# Antibody variants against ribosomal protein L7ae

The target is 50S ribosomal protein L7ae from Atribacterota: MGLEELRTAKRVVGMRETQRAIERGRAKKVFVALDVDAPIREAIVALAREKNVPVEYVENARELGRVCGIEVRSSCAAIVEEQKG

The starting antibody Fv, numbered sequentially along each chain, is: VH: QVQLVQSGAEVKKPGASVKVSCKASGYTFTDHDIHWVRQAPGQGLEWMGYINTEFGYTKYAQNFQDRVTMTRDTSISTAYMELSRLRSDDTAVYYCARFGASPSSSGGLLYWGQGTTVTVSS VL: DIVMSQSPSSLSASVGDRVTITCKSSQSLYSSDVWKNLLAWYQQKPGKSPKLLIYWASSRASGVPDRFSGSGSGTDFTLTISSLQPEDFATYYCQQLDDSSTFGQGTKLEIK

The predicted pose of the binder on its target:
Amino acid sequence: MGLEELRTAKRVVGMRETQRAIERGRAKKVFVALDVDAPIREAIVALAREKNVPVEYVENARELGRVCGIEVRSSCAAIVEEQKG
Amino acid sequence: QVQLVQSGAEVKKPGASVKVSCKASGYTFTDHDIHWVRQAPGQGLEWMGYINTEFGYTKYAQNFQDRVTMTRDTSISTAYMELSRLRSDDTAVYYCARFGASPSSSGGLLYWGQGTTVTVSS
Amino acid sequence: DIVMSQSPSSLSASVGDRVTITCKSSQSLYSSDVWKNLLAWYQQKPGKSPKLLIYWASSRASGVPDRFSGSGSGTDFTLTISSLQPEDFATYYCQQLDDSSTFGQGTKLEIK
């Protein structure tokens, strides 16, 4: 259910966009790949936990990118608030 | 106040196994990976692998892949490294280590255990 | 595996000298995810655990004196000590943190 949720939700993709979404309080859930470089994974997980945003691990970055509609690997992504008007 | 405290020195014979523990305190154990690094006498640092403490995912250096097992017990905030089929050239100090806590400091191993000397001799 | 070649293997210098230690990786350490290089530098004194000096190639760890700086990108990296102090005589290691990790062979810095 985790990755399927990401496929259909409003989302951001990649470290920079995921980090911004968390920092701005818009991220509802963060997905992070286990097969990416440990420093990158640790950085985004630390930020998500600091802001009390749930984290779900995903086995590989290729699948994460593909679910988000890109043809390249992505280390992380976030489901974001749909809108506030 | 982050501390990584390792188990005491071990003396082993060739062919045996050793299991080194690393007890963490001063932070939420499941928030950070634990890395293992060893150093043979007079030699440089050698990365062995890490364990993701929340989910147990491991990554091992290629030359340890068939002999190392990293585990953890989240109930006592402790990580373990077990090395099997010991040889004399496994004599080393074994360290556990952890990245810095903030997103900006997670690019290097900031916290280190005191090291555990493992001596393998016949 | 990424091979890390560190040079020199040893170095003699006097207090006040500018010292440069280099690390070269067999492939790029640049990450487009963070726009940074996945490389760290450590200092180690005999009988002690390593101490982190520099992370992400150029960021100084907390409490590390300003005389330590890291530079470089891609495959070529440099640790510089701008004015060597007595407490800086130690062994220095680089570490790549891409995928699997490896350390350089080390550089022993000795008093001249």
């Amino acid at each position: 259910m985790g990755l399927e949720e990401l496929r259909t939700a409003k989302r951001v993709v990649g470290m920079r966009e995921t980090q911004r979404a968390i920092e701005r309080g818009r991220a509802k859930k963060v997905f992070v790949a286990l097969d990416v470089d440990a420093p990158i994974r640790e950085a985004i997980v630390a930020l998500a936990r600091e802001k009390n945003v749930p984290v779900e691990y995903v086995e590989n970055a290729r699948e994460l990118g593909r679910v988000c509609g890109i043809e390249v690997r992505s280390s992380c992504a976030a489901i974001v608030e749909e809108q506030k008007g | 106040q982050v501390q990584l405290v390792q188990s005491g020195a071990e003396v082993k014979k060739p062919g045996a196994s050793v299991k080194v523990s690393c007890k963490a305190s001063g932070y939420t154990f499941t928030d950070h990976d634990i890395h293992w690094v060893r150093q043979a006498p007079g030699q440089g640092l050698e990365w062995m692998g890490y364990i993701n403490t929340e989910f147990g995912y491991t990554k091992y250096a290629q030359n340890f892949q068939d002999r190392v097992t990293m585990t953890r017990d989240t109930s006592i905030s402790t990580a373990y490294m077990e090395l099997s089929r010991l040889r004399s050239d496994d004599t080393a100090v074994y360290y556990c280590a952890r990245f810095g806590a903030s997103p900006s400091s997670s690019g290097g191993l900031l916290y280190w255990g005191q090291g555990t000397t493992v001596t393998v001799s016949s | 595996d990424i091979v890390m070649s560190q040079s020199p293997s040893s170095l003699s210098a006097s207090v006040g000298d500018r010292v440069t230690i280099t690390c070269k990786s067999s492939q790029s350490l640049y990450s487009s995810d963070v726009w940074k290089n996945l490389l760290a530098w450590y200092q180690q004194k005999p009988g002690k655990s390593p101490k982190l000096l520099i992370y992400w190639a150029s960021s100084r760890a907390s409490g590390v004196p300003d005389r330590f700086s890291g530079s470089g990108s891609g495959t070529d990296f440099t640790l510089t000590i701008s004015s060597l102090q007595p407490e800086d005589f130690a062994t220095y290691y680089c570490q790549q943190l891409d995928d699997s990790s490896t350390f350089g062979q080390g550089t022993k810095l000795e008093i001249k």

All structures and all gains or losses in binding described here are computed predictions, and none has been checked by experiment.

## The light-chain loops and CDR-H3

Q: Step 1 makes the replacement light L38W in CDR-L1. How does it compare with the starting design, which serves as the reference?

A: It underperforms in silico and is dropped. Neither design can be placed reliably on the target, so there are no contacts to explain the result. Tryptophan is much bulkier than leucine and may not fit here.

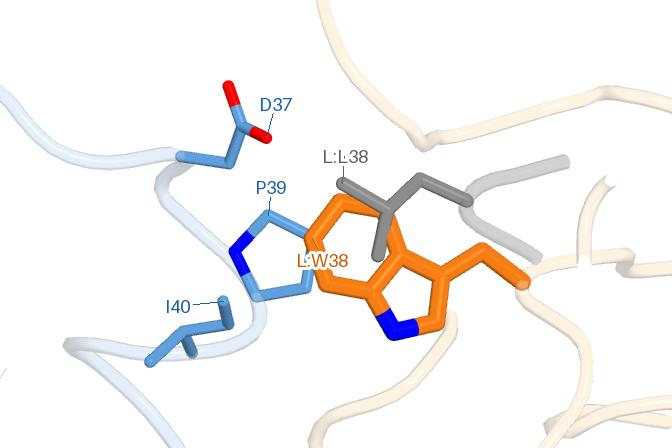
Light L38W is shown with the old side chain in gray, the new one in orange, and target Asp37, Pro39 and Ile40 in blue. Dashes in these pictures mark polar contacts in a single prediction; the text counts only contacts that most of the models share.

Q: Step 2 combines heavy P103L, light D33I and light L97Y. What is the effect?

A: The combination underperforms the reference in silico and is set aside. It removes a rigid proline from CDR-H3 and a charge from CDR-L1, and adds an aromatic ring to CDR-L3. The binding geometry remains uncertain, and no single replacement can be blamed.

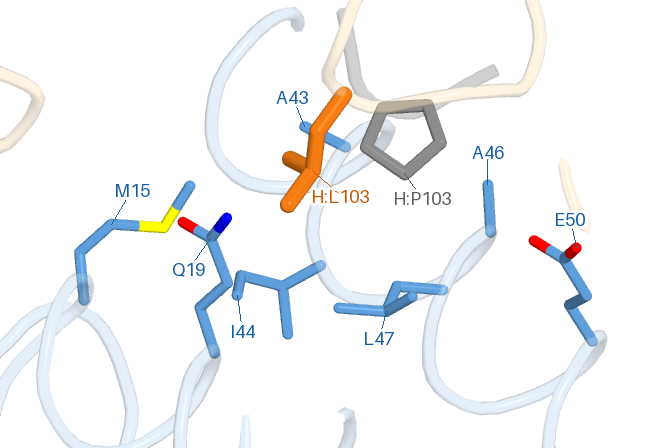
Heavy P103L is shown with target residues including Ala43, Ala46, Leu47 and Glu50.

Q: What does heavy F99Y, in CDR-H3, do in step 3?

A: In silico it underperforms, so heavy Phe99 stays. Tyrosine adds only a hydroxyl, which can be costly if buried without a hydrogen-bond partner. Without a dependable model of the complex, that remains a guess.

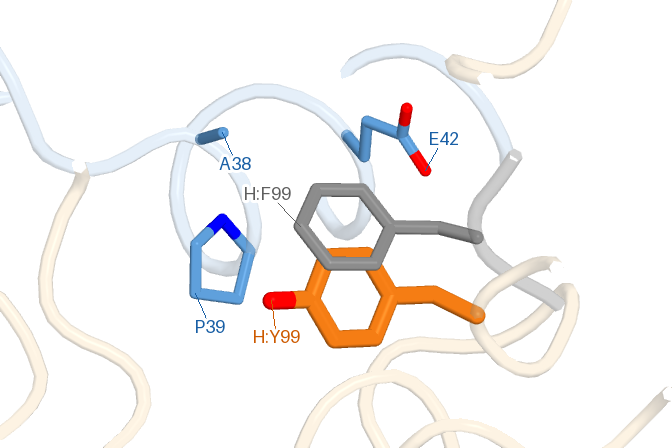
Heavy F99Y is shown with target Ala38, Pro39 and Glu42.

Q: Step 4 brings together heavy E54D, light D33E and light L97T. How do they fare?

A: They underperform in silico, and none is kept. The two acidic replacements preserve charge but alter reach, while threonine is smaller and more polar than leucine. No trustworthy contacts are available to show which change matters.

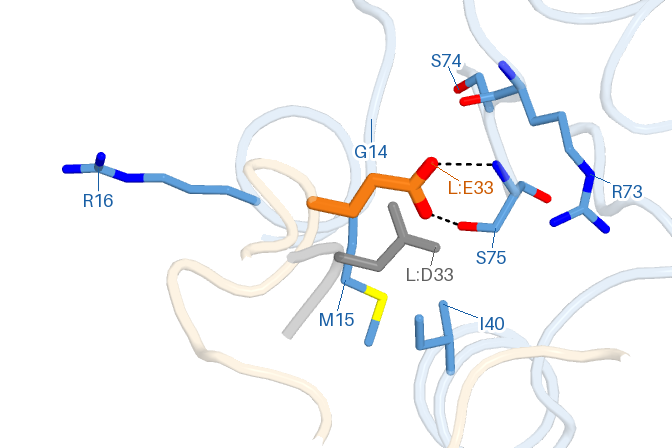
Light D33E is shown with target residues including Met15, Arg16, Ile40 and Ser75.

Q: In step 5, light D99F exchanges an acid in CDR-L3 for an aromatic ring. What follows?

A: The variant roughly matches the reference in silico and is not adopted. Its position on the target is still unresolved. Trading this charge for a large hydrophobic group appears to bring no net benefit.

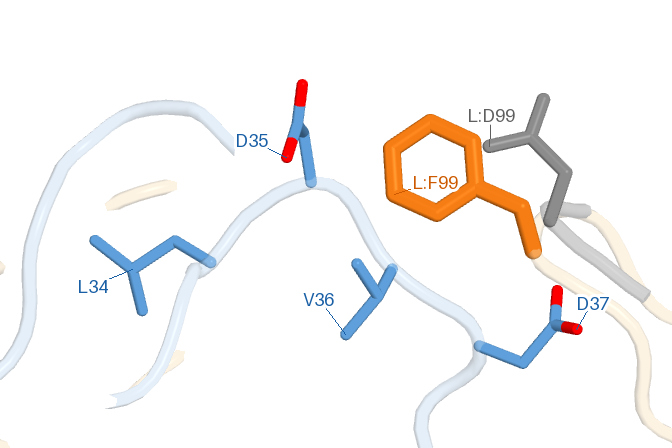
Light D99F is shown with target Leu34, Asp35, Val36 and Asp37.

Q: How does the design respond to heavy G107M in step 6?

A: It underperforms in silico, leaving the reference unchanged. Methionine could crowd CDR-H3 or restrict a backbone shape that glycine allows, although neither complex is modelled well enough to tell.

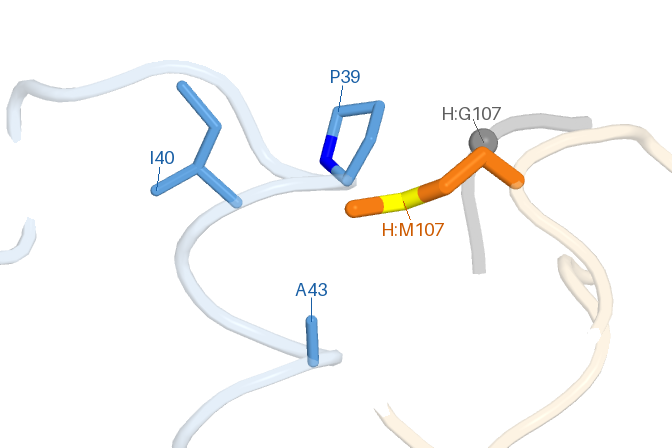
Heavy G107M is shown with target Pro39, Ile40 and Ala43.

Q: Step 7 tries light D99G in CDR-L3. How does it compare?

A: This variant outperforms the reference in silico and takes its place. The antibody now has a well-defined position in the model, with the backbone of light Gly99 hydrogen-bonded to Asp37 in a target loop.

Removing an acid near target Asp37 may relieve repulsion. However, phenylalanine removes the same charge without benefit, so glycine's small size or backbone freedom probably matters too, letting the loop approach closely.

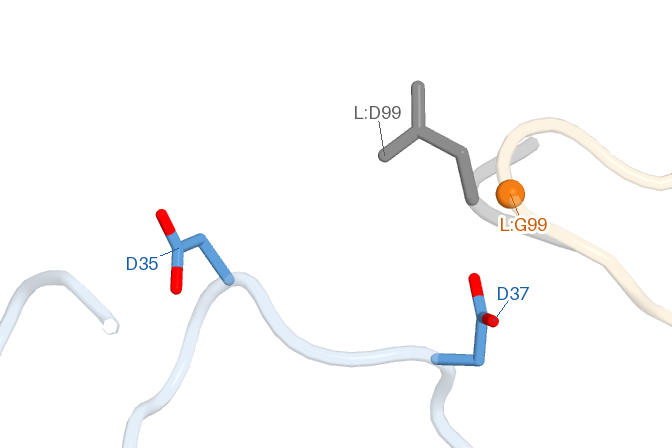
Light D99G is shown with target Asp35 and Asp37.

Q: What happens in step 8, with light W56L in CDR-L2?

A: The design underperforms by a wide margin in silico, and light Trp56 is retained. In the reference, that tryptophan rests against target Pro39, whereas with leucine the complex can no longer be placed reliably. A flat aromatic face is a good partner for a proline ring, and the smaller, branched leucine probably cannot stand in for it.

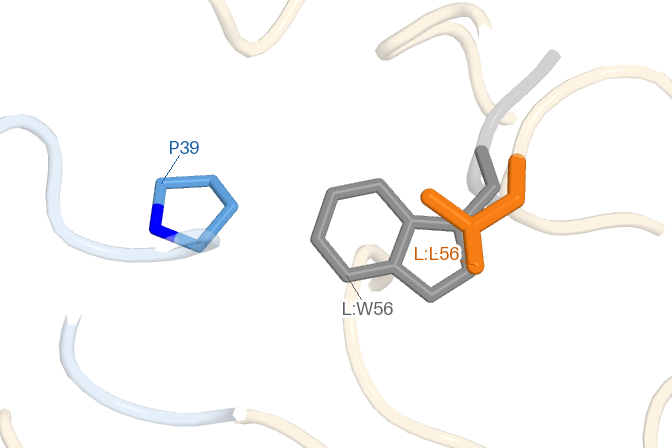
Light W56L is shown with target Pro39.

## CDR-H2 and the surrounding interface

Q: Step 9 introduces heavy F55V in CDR-H2. What is the outcome?

A: It far outperforms the reference in silico and is carried forward. Both phenylalanine and valine touch target Leu34, so that hydrophobic contact survives. Nearby, heavy Glu54 gains a salt bridge with target Arg49, while heavy Tyr57 loses contact with target Asp35. The smaller side chain plausibly lets the loop settle where the charges can pair, in which case much of the benefit comes through a neighbour.

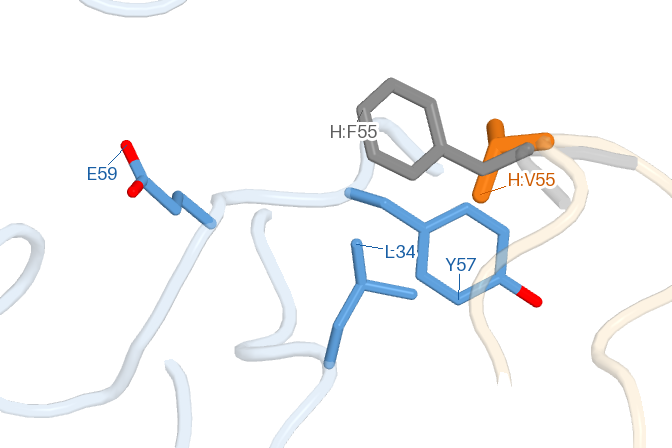
Heavy F55V is shown with target Leu34, Tyr57 and Glu59.

Q: Step 10 makes heavy Y57A in the same loop. How does it fare?

A: It is about level with the reference in silico, and the tyrosine stays. Alanine still reaches target Leu34, as tyrosine does. This suggests that the ring and hydroxyl of heavy Tyr57 add little in this setting.

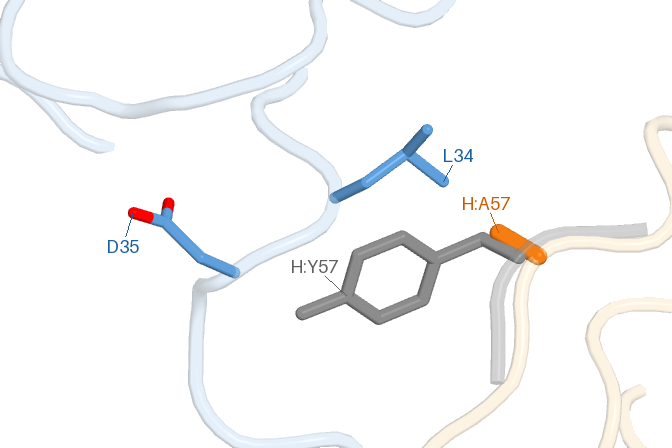
Heavy Y57A is shown with target Leu34 and Asp35.

Q: What comes of heavy E54D, light D33G and light L97I together in step 11?

A: In silico the trio underperforms badly and is discarded. Heavy Asp54 keeps the salt bridge to target Arg49 and adds a hydrogen bond to target Tyr57. Light Asp33 lies against target Met15 and Ile40 in the reference, but glycine only grazes Met15. Likewise, light Ile97 scarcely reaches target Pro39, which leucine contacts well.

The heavy chain also shifts. Among other changes, its Tyr50 gives up target Ala38 and Arg41 for a hydrogen bond to the backbone of target Leu34. Looser light-chain packing may outweigh the new bonds, but the three effects cannot be separated.

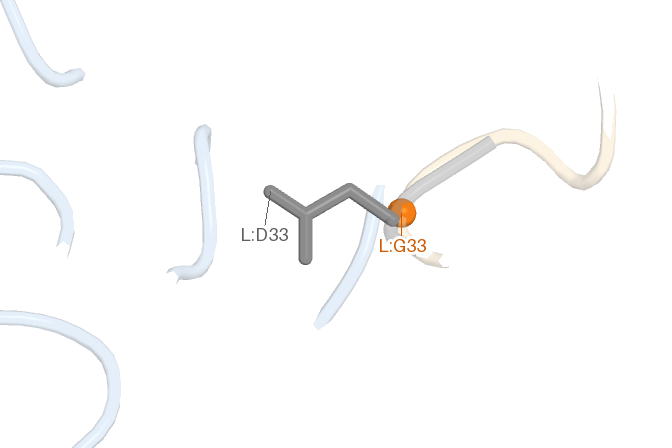
Light D33G is shown with the old binder laid onto the new pose, and no target residue is near enough to be drawn.

Q: Step 12 applies heavy N52G, heavy V55L and light W35Y. What is the result?

A: The variant greatly underperforms in silico, so the reference stands. Heavy Asn52 brushes target Leu34, Arg41 and Tyr57, while glycine makes no lasting contact. Heavy Leu55 leans on target Tyr57 in place of Leu34, and light Tyr35 keeps the tryptophan's contact with target Arg16.

Heavy Tyr57 gains a hydrogen bond to target Arg41, but heavy Glu54, light Asp33 and light Leu38 lose their packing against target Tyr57, Met15 and Ile40, respectively. The fit seems disturbed across both chains, with no one replacement isolated as the cause.

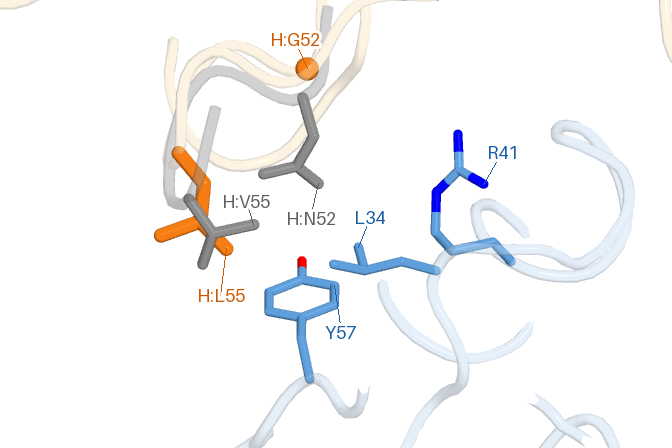
Heavy V55L and heavy N52G are shown with target Leu34, Arg41 and Tyr57.

Q: How do heavy D31V, heavy N52D and light L38F perform in step 13?

A: They underperform severely in silico and are not kept. The variant has no reliable placement, so only the old contacts offer clues. Heavy Asp31 meets target Arg49 through a salt bridge and a backbone hydrogen bond, and valine cannot supply the charge. Light Leu38 fits against target Asp37 and Ile40, where phenylalanine may be too bulky, as tryptophan may be in step 1. Heavy N52D adds a charge at a position that only skims the target. Any of these could contribute.

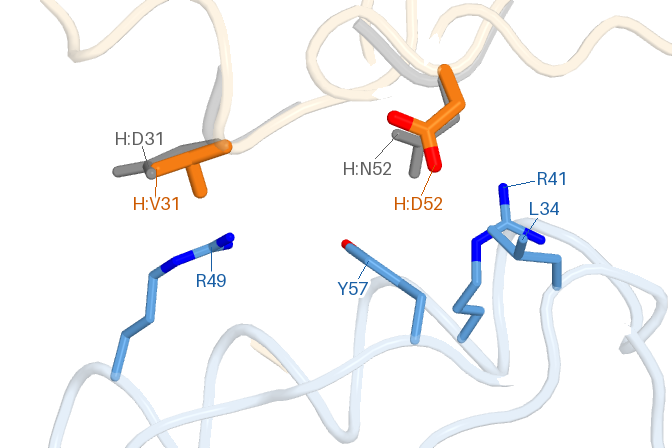
Heavy D31V and heavy N52D are shown with target Leu34, Arg41, Arg49 and Tyr57, with the variant laid onto the earlier design's pose.

## The loops facing the target helices

Q: Step 14 combines heavy H32K, heavy S102R and light V34W. How do they compare?

A: Together they outperform the reference in silico, and all three are carried forward. Heavy Lys32 forms a salt bridge with target Glu42, where histidine offers a hydrogen bond. Heavy Ser102 hardly reaches target Ala46, but arginine extends to a salt bridge with target Glu50, which heavy Pro103 now touches too.

Light Val34 contacts only target Ile40, whereas tryptophan spreads across Met15, Gln19, Ile40, Ala43 and Ile44. Long basic side chains suit helical glutamates, and a broad ring suits this largely nonpolar patch. Each may help, but the gain belongs to the set.

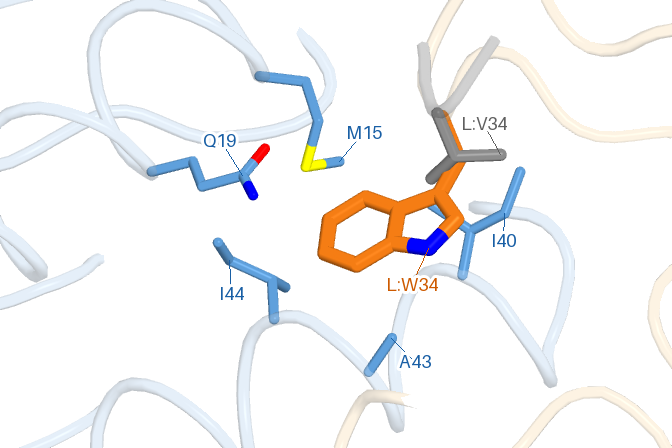
Light V34W is shown with target Met15, Gln19, Ile40, Ala43 and Ile44.

Q: What does heavy K32Y, in CDR-H1, do in step 15?

A: It underperforms sharply in silico, and lysine remains. The salt bridge with target Glu42 disappears, leaving tyrosine in only marginal contact. Because this replacement comes alone, it supports a role for the positive charge, though it does not reveal how much lysine gains over the original histidine.

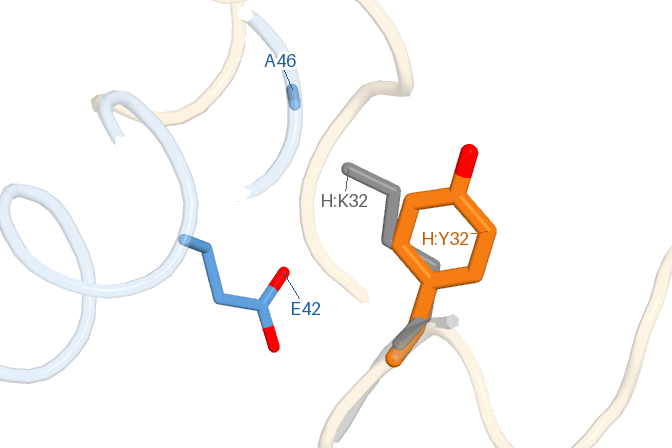
Heavy K32Y is shown with target Glu42 and Ala46.

Q: Step 16 makes heavy S106G in CDR-H3. What follows?

A: By a large margin, it underperforms in silico and is rejected. Heavy Ser106 hydrogen-bonds to the backbone of target Pro39 and Ala43 and nestles against Glu42 and Ala43. Glycine retains just a glancing touch on Pro39.

The losses spread, as heavy Pro103 leaves target Ala43 and Glu50, and light Trp34 leaves target Ile44. The serine hydroxyl probably pins the loop to the helix and helps position its neighbours.

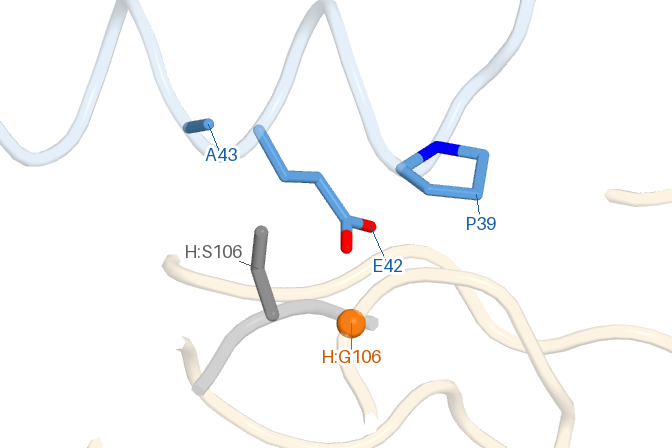
Heavy S106G is shown with target Pro39, Glu42 and Ala43.

## CDR-L3 and CDR-L1

Q: How does light L97V, in CDR-L3, fare in step 17?

A: In silico it underperforms heavily, so leucine is kept. Both side chains touch target Pro39, and the contacts do not explain the drop. The shorter valine, which branches close to the backbone, might fill the space less well.

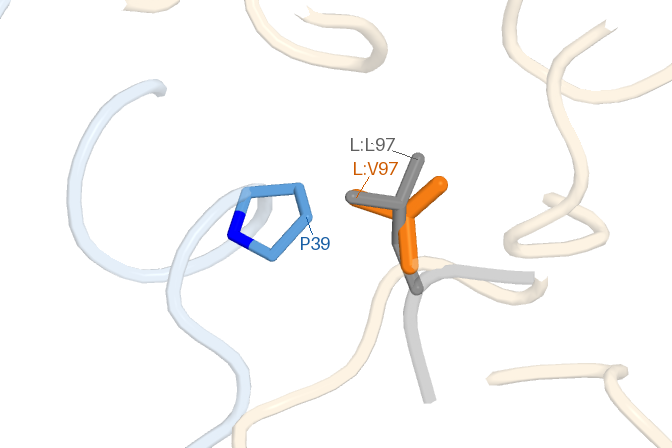
Light L97V is shown with target Pro39.

Q: Step 18 places light D33Q in CDR-L1. What is the effect?

A: The variant performs on a par with the reference in silico and is not adopted. Glutamine preserves the hydrogen bond to target Ser75 but loses the aspartate's contacts with target Met15 and Ile40. A negative charge therefore seems unnecessary here, and a polar group that reaches Ser75 may be enough.

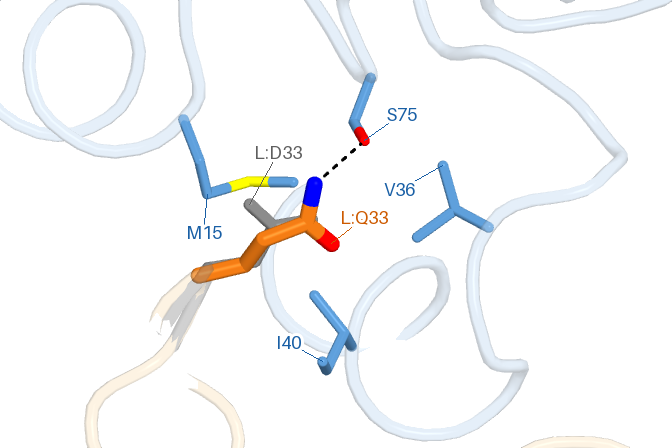
Light D33Q is shown with target Met15, Val36, Ile40 and Ser75.

## The whole interface

The best design is the one from step 14, which far outperforms the start in silico and has a confidently modelled interface. It carries heavy H32K, F55V and S102R, with light V34W and D99G.

Its sequence is: VH: QVQLVQSGAEVKKPGASVKVSCKASGYTFTDKDIHWVRQAPGQGLEWMGYINTEVGYTKYAQNFQDRVTMTRDTSISTAYMELSRLRSDDTAVYYCARFGARPSSSGGLLYWGQGTTVTVSS VL: DIVMSQSPSSLSASVGDRVTITCKSSQSLYSSDWWKNLLAWYQQKPGKSPKLLIYWASSRASGVPDRFSGSGSGTDFTLTISSLQPEDFATYYCQQLDGSSTFGQGTKLEIK

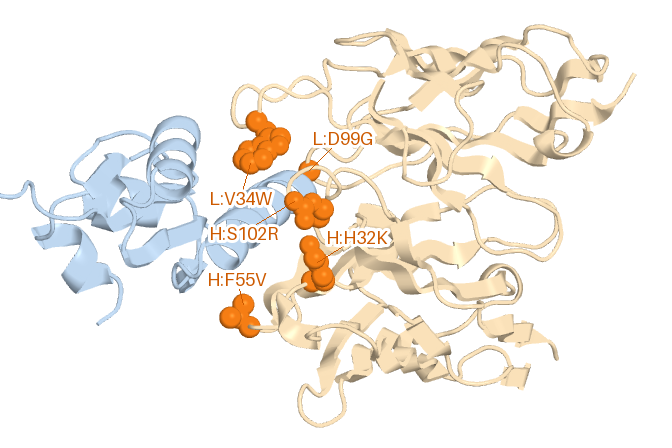
The final complex is shown with the target in pale blue, the binder in pale orange, and side chains that differ from the start as orange spheres.

The predictions favor a binder that surrounds target Pro39 with nonpolar side chains: light Trp56, light Leu97 and heavy Phe99. Along the same helix, small, polar heavy Ser106 bonds to the target backbone, while heavy Pro103, light Trp34 and light Leu38 cover the surface around target Ile40 and Ala43.

Around this core, the models favor complementary charges. Basic heavy Lys32 and Arg102 meet target Glu42 and Glu50, acidic heavy Asp31 and Glu54 meet target Arg49, and heavy Asp33 pairs with target Arg41. Beside the target loop from Leu34 to Asp37, they prefer the compact heavy Val55 and light Gly99. Heavy position 57 tolerates alanine, and light position 33 tolerates glutamine.

The predictions argue against shrinking light Trp56 or Leu97, adding a hydroxyl to heavy Phe99, or putting bulky residues at light position 38 or heavy position 107. They also disfavor giving up the hydroxyl of heavy Ser106 or trading the charge of heavy Lys32 for an aromatic ring.